Side-chain recognition between a minibinder and a Novosphingobium protein

The target is a DNA-binding domain-containing protein from Novosphingobium, or possibly one domain of it.

Target sequence: MWRADVLAFTILVGPAPQGFVGLDTITPDHLPAIIAREEGADGLHVTIGQGARRARLRFEPGFGRWGCVMLPAERSLRSRRNTAEWFLRTRGGAAEPSPESAYLSSHRRRRLGQLLALFDARRAGATLRQLGARFIDPDLGHVSAAAWADASERKQLRRLLAAADQLVTSTYRRLLRGE

Starting binder sequence: DDDDDSFEERRARRRRRMERIIEEAAEATGASESGPATEAIYEEFTRDAIGDFLEESESSSDDDDDDDEDFMAQLFSQLSMLFSILFELLREAR

Structure prediction before any mutation:
Amino acid sequence: MWRADVLAFTILVGPAPQGFVGLDTITPDHLPAIIAREEGADGLHVTIGQGARRARLRFEPGFGRWGCVMLPAERSLRSRRNTAEWFLRTRGGAAEPSPESAYLSSHRRRRLGQLLALFDARRAGATLRQLGARFIDPDLGHVSAAAWADASERKQLRRLLAAADQLVTSTYRRLLRGE
Amino acid sequence: DDDDDSFEERRARRRRRMERIIEEAAEATGASESGPATEAIYEEFTRDAIGDFLEESESSSDDDDDDDEDFMAQLFSQLSMLFSILFELLREAR
């Protein structure tokens, strides 16, 4: 894992295999709608498109012709294959959402962000009632102690806190692998 | 590097050096400014990756500093990608 790109939805662009001539090249400078470009230790990173149709590419370092998409034989193969096929079919002009966007939908992204923010607020010292008022229902800050003790929202909050703990200790890896 | 150090002590020093380099790089990228959850994920990812790398290099009798630099460069690129994703998620929650 540590030796491969972290995000399985990244398209790994490499040189044309020996013996392949006349391939349609994938040239960094000719990509449509470039929104970010950054040299990294593992090559050139380019992001194109917007929103649900955003594509993330990493160009392998070197000076060869960029003529293929690499699919490492590892556990993220399915996600990488689907993303590569989606990109190659349209070359960044897709009408349909990327596999990343389908996997990390707007709803799922919002929930993940809320779990991260919940974790942060807990570490900052917020009480369970304060967390409930902030993340579930503002009225929880005003109920009696007895009503809070019996509130179903208290159990909901404890489940969310457990999910947040799982996210930061392990679950984020599965999300990055598109699992 | 005198002979009084145990194997475990040398491994521990090498690990601490790598972790310090990653922490400095994380500060330069702003990861520590993104909050406790991002720091926790960074720490979990780096601890696991460094541990695996050190185990692999211990199966070799050759302790090559060039391999350490290559590993750290790749790890830093992976951490930068992870940070950008986490930063996006936190921004969307606000």

All structures and outcomes here are computed predictions, and none has been checked by experiment.

Step 1, I85→E in the binder's third helix, is computed to be strongly unfavorable. The isoleucine rests against target L7, whereas the glutamate variant cannot be placed reliably on the target. A likely reason is the cost of stripping water from a charged group beside a hydrocarbon side chain. The starting design remains the running best.

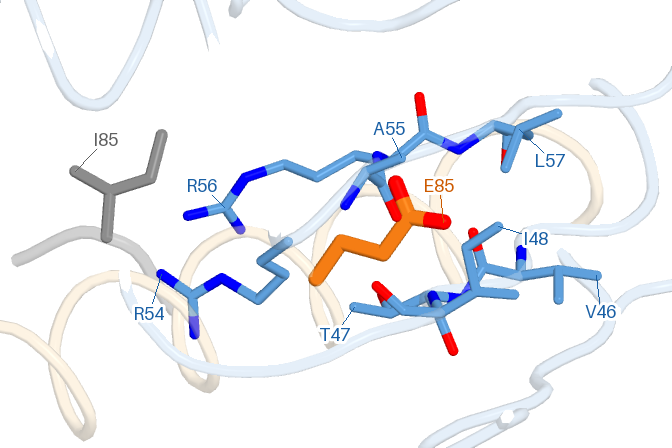
I85→E overlaid on the earlier pose, with the old side chain gray, the new one orange and target residues, including I48, R54 and R56, blue. Each close-up shows one of several predicted models, with close polar atoms joined by dashes; the discussion ignores those that don't recur across predictions.

In step 2, Q78→W + L86→Y is computed to be highly unfavorable and is set aside. Binder Q78 hydrogen-bonds to the backbone of target W2 and A4 and lies against V6, while binder L86 only grazes target L116. With both enlarged, no dependable binding mode emerges. Lost hydrogen bonds or crowding could be responsible, but the two mutations cannot be judged separately.

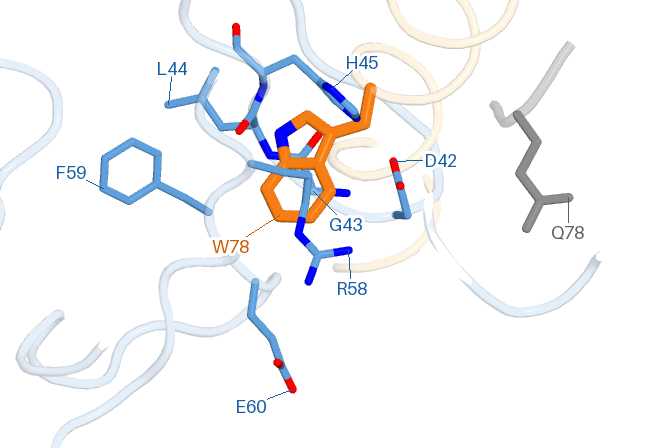
Q78→W overlaid on the earlier pose, with target D42, H45 and R58.

Step 3 tries I85→K, which is computed to be strongly unfavorable. The isoleucine's contact with target L7 again gives way to an uncertain complex. Since both signs of charge fare badly, the position probably needs nonpolar character, and I85 stays.

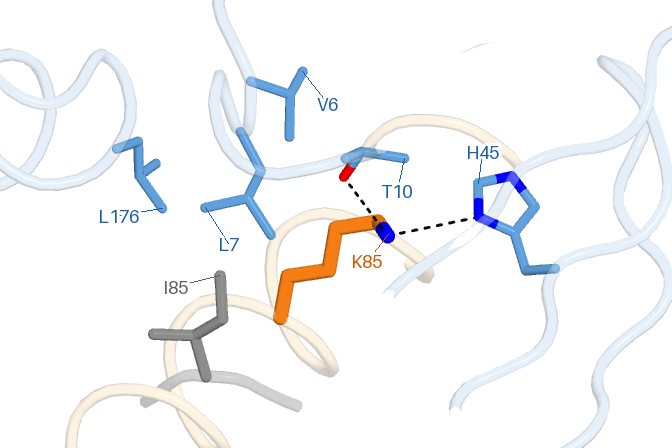
I85→K with target V6, L7, T10, H45 and L176.

The pair in step 4, F45→W + Q78→V, is computed to be very unfavorable and is dropped. F45, on the binder's second helix, sits against target V6 and Y172 and makes a backbone hydrogen bond to the latter. The variant has no trustworthy placement. Tryptophan may be too large here, and valine cannot reproduce the side-chain hydrogen bonds of binder Q78, so either could contribute.

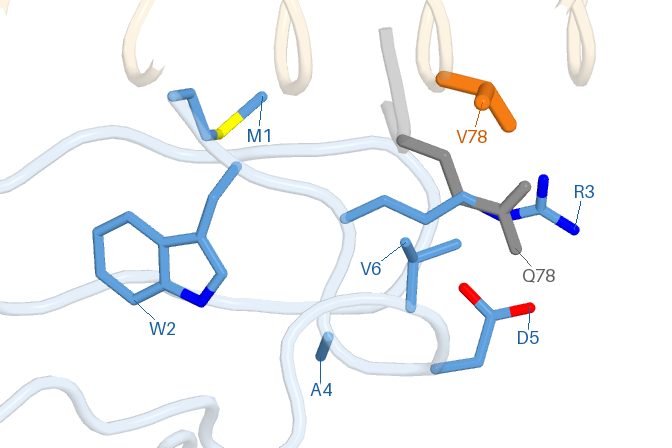
Q78→V with target residues M1 through V6.

Step 5, E88→M, is computed to be strongly unfavorable, leaving the starting design in place. From the third helix, the glutamate forms salt bridges with target R54, R56 and R109. Methionine offers these arginines no countercharge, which may be why the model finds no convincing arrangement for this version of the binder.

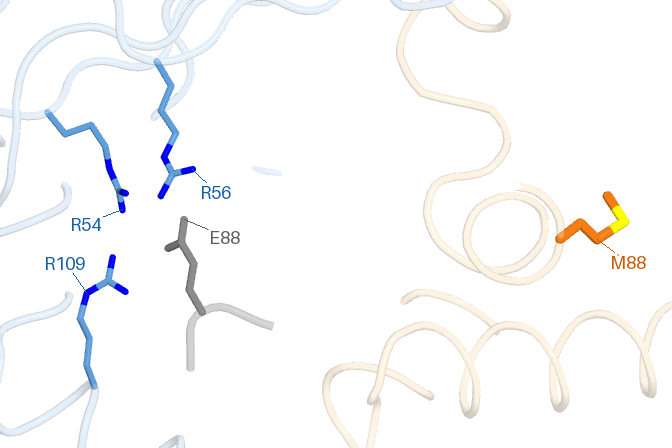
E88→M overlaid on the earlier pose, with target R54, R56 and R109.

In step 6, E44→N + D70→S is computed to be favorable, and the variant becomes the running best. On the second helix, position 44 trades a salt bridge with target R173 for a hydrogen bond to the backbone of target V168, still leaning on Y172. Binder position 70 has no persistent contact in either form. Elsewhere, binder F45 reaches target L176, and binder E88 loses its bridge to target R56. The shorter, neutral amide may let the helix seat better, although neither mutation is tested alone.

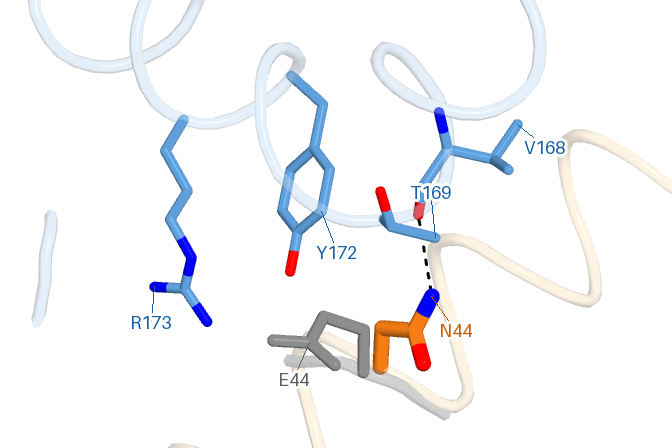
E44→N with target V168, T169, Y172 and R173.

Step 7 introduces M81→F + L90→Y on the third helix and is computed to be favorable. In the running best, M81 touches target T10 and H45; the phenylalanine instead settles among target L7, F9, E100, L175 and L176, a mostly nonpolar group suited to a rigid ring. Binder Y90 keeps the leucine's contact with target L116 and adds a hydrogen bond to D120, which leucine's side chain cannot make. Either ring could account for the gain.

The surrounding interface also shifts. Binder A49 and D52 pick up target M1, and binder E56 meets target W2, while binder I85 leaves target L7 and binder E88 loses target R54. Both mutations are carried forward.

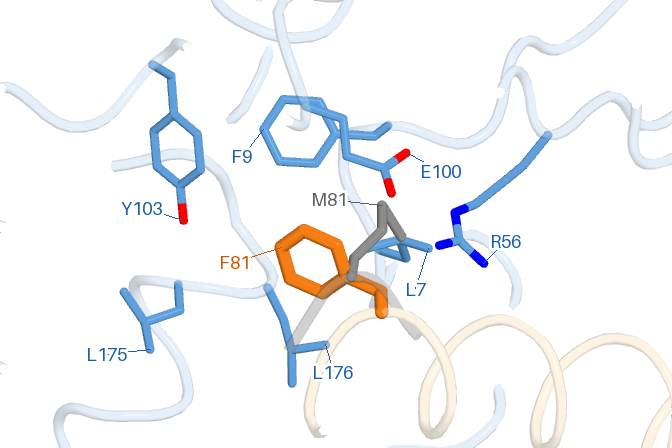
M81→F, with the old binder overlaid on the new pose, among target L7, F9, E100, L175 and L176.

Step 8, D48→N, is computed to be neutral and is not kept. The aspartate, on the second helix, touches target M1 and pairs with R173, whereas asparagine merely brushes R173. Binder Q74 and Q78 also lose hydrogen bonds to the target backbone, and binder D52 gains contact with target W2. The salt bridge seems dispensable, perhaps because water competes for both charges.

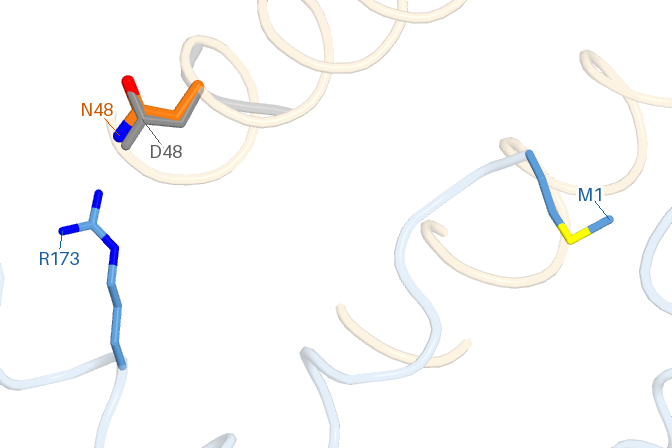
D48→N with target M1 and R173.

For step 9, the mutation S77→D is computed to be favorable and joins the running best. The serine, on the third helix, hydrogen-bonds to target R56, and aspartate turns this into a salt bridge. A carboxylate complements arginine in both charge and geometry, which plausibly outweighs the contacts lost between binder A49 and target M1 and between binder loop residue D66 and target A41.

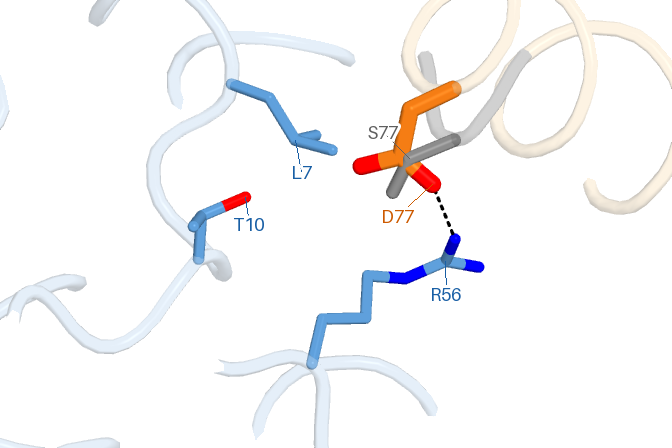
S77→D with target L7, T10 and R56.

Step 10 combines D64→S + Q78→E and is computed to make little difference, so the running best stands. Binder position 64 lies in a loop and has no lasting contact before or after. Binder Q78 now rests on target W2 and V6, while glutamate pairs with target R3 and touches L176. Binder A40 also gains target F119. The new contacts appear roughly to balance the old.

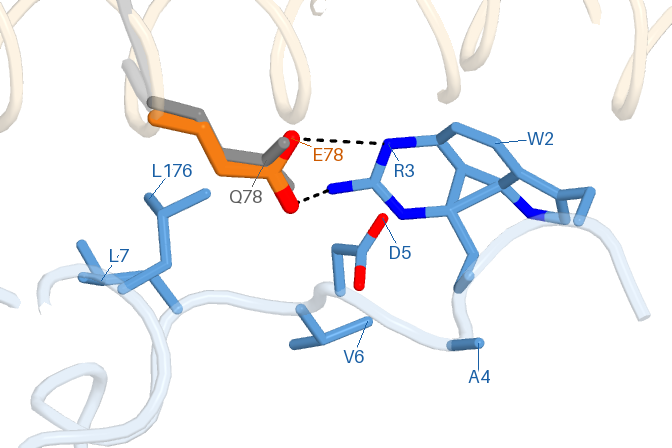
Q78→E with target W2, R3, V6 and L176.

In step 11, P36→N + A37→T is computed to be highly unfavorable and is discarded. These second-helix neighbors fit closely: P36 against target F119, D120 and R123, and A37 against target L116 and F119, with a backbone hydrogen bond to D120. The variant cannot be positioned with any certainty. This patch may have little tolerance for a polar amide or a branched threonine, though their shares are unknown.

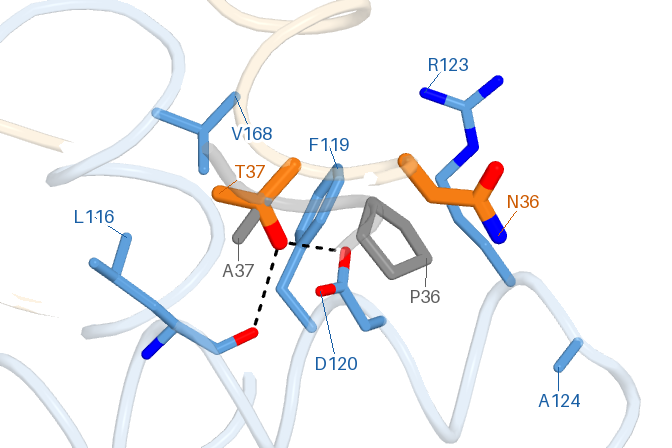
P36→N + A37→T with target L116, F119, D120 and R123.

Step 12, E56→Y + F71→Y, is computed to be unfavorable, and neither mutation is retained. Binder E56 skims target M1 and W2, and its replacement finds no regular partner. Binder position 71 lies on target W2 with either ring. Farther away, binder L82 and I85 lose target L176 and L175, respectively, while binder A40 gains target F119. The local contacts explain little, but looser packing along the third helix may matter.

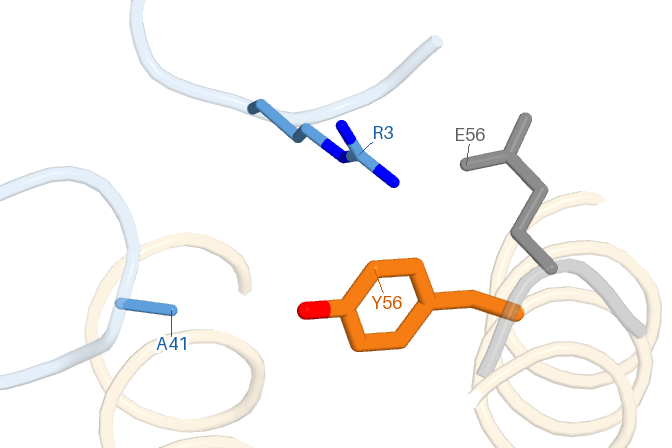
E56→Y, with the old binder overlaid on the new pose, near target R3 and A41.

The mutations of step 13, I41→K + F45→D, are computed to be very unfavorable together and are rejected. Binder I41 and F45 cover a largely nonpolar stretch formed by target V168, Y172 and L176. With charges at both positions, no credible complex is predicted, presumably because hydrophobic packing is replaced by groups that prefer water.

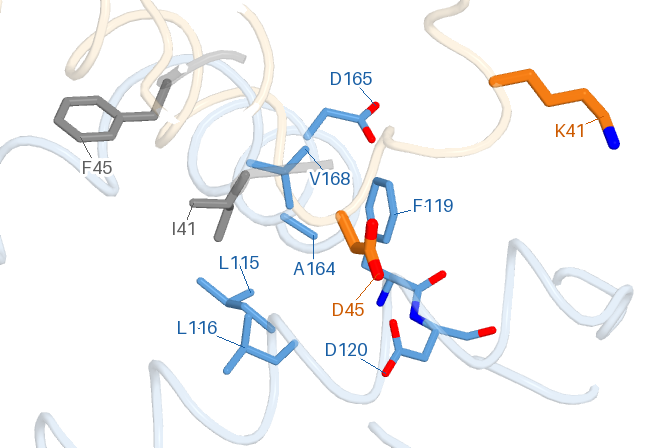
I41→K + F45→D overlaid on the earlier pose, with target L116, F119, D120 and V168.

Step 14 makes Q78→E alone, which is computed to be neutral, so glutamine stays. The glutamate keeps target V6 but loses W2, and binder F81 gains contact with target R56. The bridge to target R3 seen in step 10 does not recur, suggesting that it is incidental and that glutamate is tolerated for its similar shape.

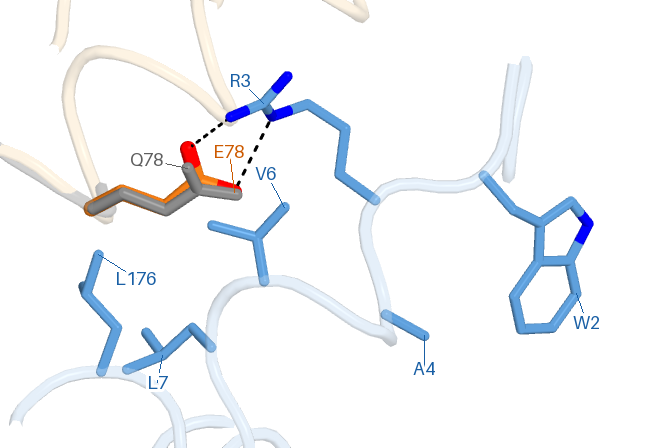
Q78→E with target W2, R3, A4 and V6.

In step 15, F45→Y is computed to have no appreciable effect and is not adopted. Tyrosine preserves the backbone hydrogen bond to target Y172 and the packing against Y172 and L176, and also touches R173. Other contacts are reshuffled: binder Q74, for example, switches its hydrogen bond from target D42 to H45. The shared ring appears to do the work, with little net contribution from the hydroxyl.

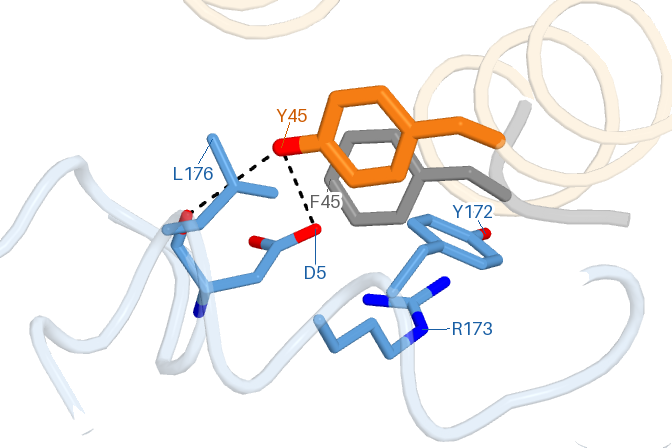
F45→Y with target D5, Y172, R173 and L176.

Step 16, L75→F + Y90→H, is computed to be unfavorable, and the running best is unchanged. Binder L75 touches target W2, but phenylalanine holds no consistent contact. Histidine at binder position 90 stays on target L116 yet lacks the tyrosine's packing and hydrogen bond with D120, perhaps for want of reach. Binder L82, I85 and E92 lose packing too, although binder E56 gains a bridge to target R3. Either mutation could underlie the decline.

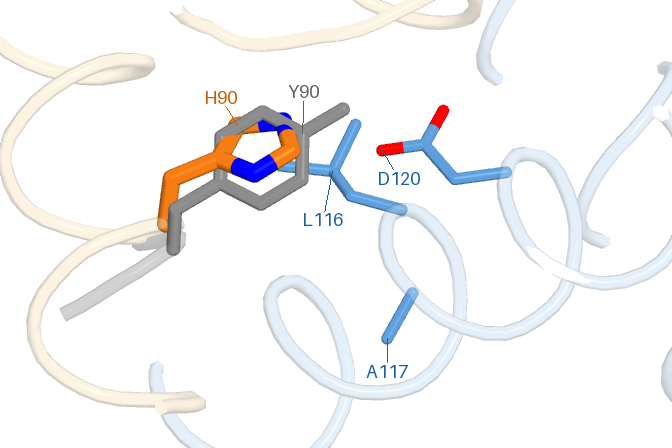
Y90→H with target L116, A117 and D120.

In step 17, A40→P + A49→E is computed to be strongly unfavorable and is not taken up. These second-helix alanines contact target V168 and W2, respectively, and the variant has no well-defined position on the target. Proline can disrupt a helix from within, and glutamate puts a charge where a methyl group meets a ring, so both are plausible causes.

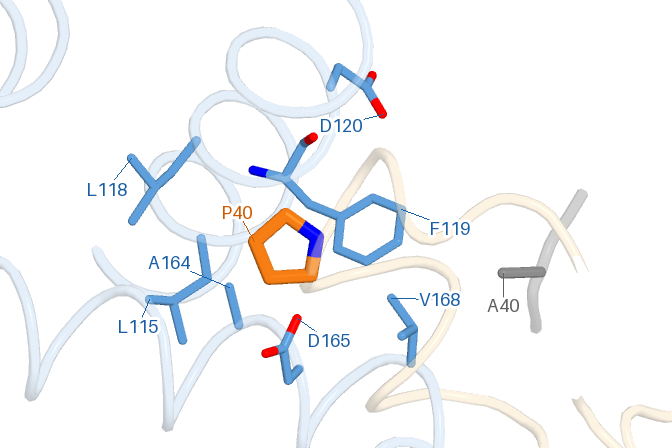
A40→P overlaid on the earlier pose, with target F119, A164 and V168.

The best design overall is the one from step 9, carrying E44→N + D70→S + S77→D + M81→F + L90→Y. It is computed to be far more favorable than the start, and its interface is predicted with confidence.

Final binder sequence: DDDDDSFEERRARRRRRMERIIEEAAEATGASESGPATEAIYENFTRDAIGDFLEESESSSDDDDDDDESFMAQLFDQLSFLFSILFELYREAR

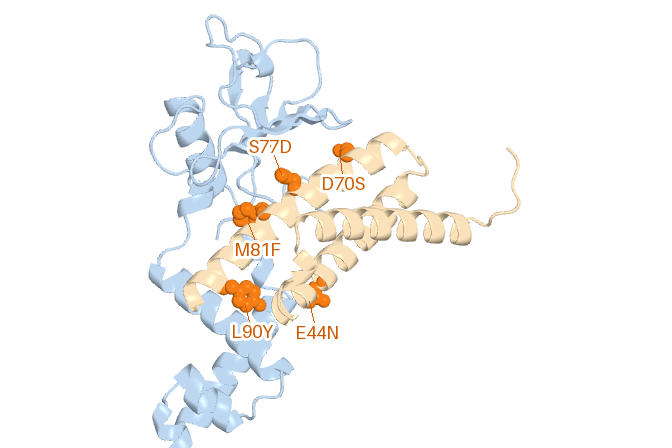
The final complex, with the target pale blue, the binder pale orange and side chains that differ from the start as orange spheres.

The predictions favor a binder that presents a nonpolar face across its second and third helices. On the second, compact P36, A37 and A40 fit the target surface around F119 and V168. Binder I41 and an aromatic ring at 45, either phenylalanine or tyrosine, cover target Y172. On the third, F81, L82 and I85 meet the region around target L175 and L176, while binder L86, L89 and Y90 gather at target L116. Binder A49, F71, L75 and Q78 help enclose target W2, with glutamate also tolerated at 78.

Around this face, the predictions favor well-placed polar groups: aspartate at 77 for target R56, asparagine at 44 for the backbone of target V168, and tyrosine at 90 for target D120. Only D77 is shown to help on its own, since N44, F81 and Y90 arrive in paired mutations. Salt bridges vary in modelled value: that of binder D48 is expendable, and replacing binder E88 with methionine is costly in the starting design even though its bridges later disappear. The clearest thing to avoid is charge at binder position 85. Paired mutations also caution against charge at 41, 45 and 49, proline at 40, polar replacements at 36 and 37, tryptophan or valine at 78, and histidine at 90.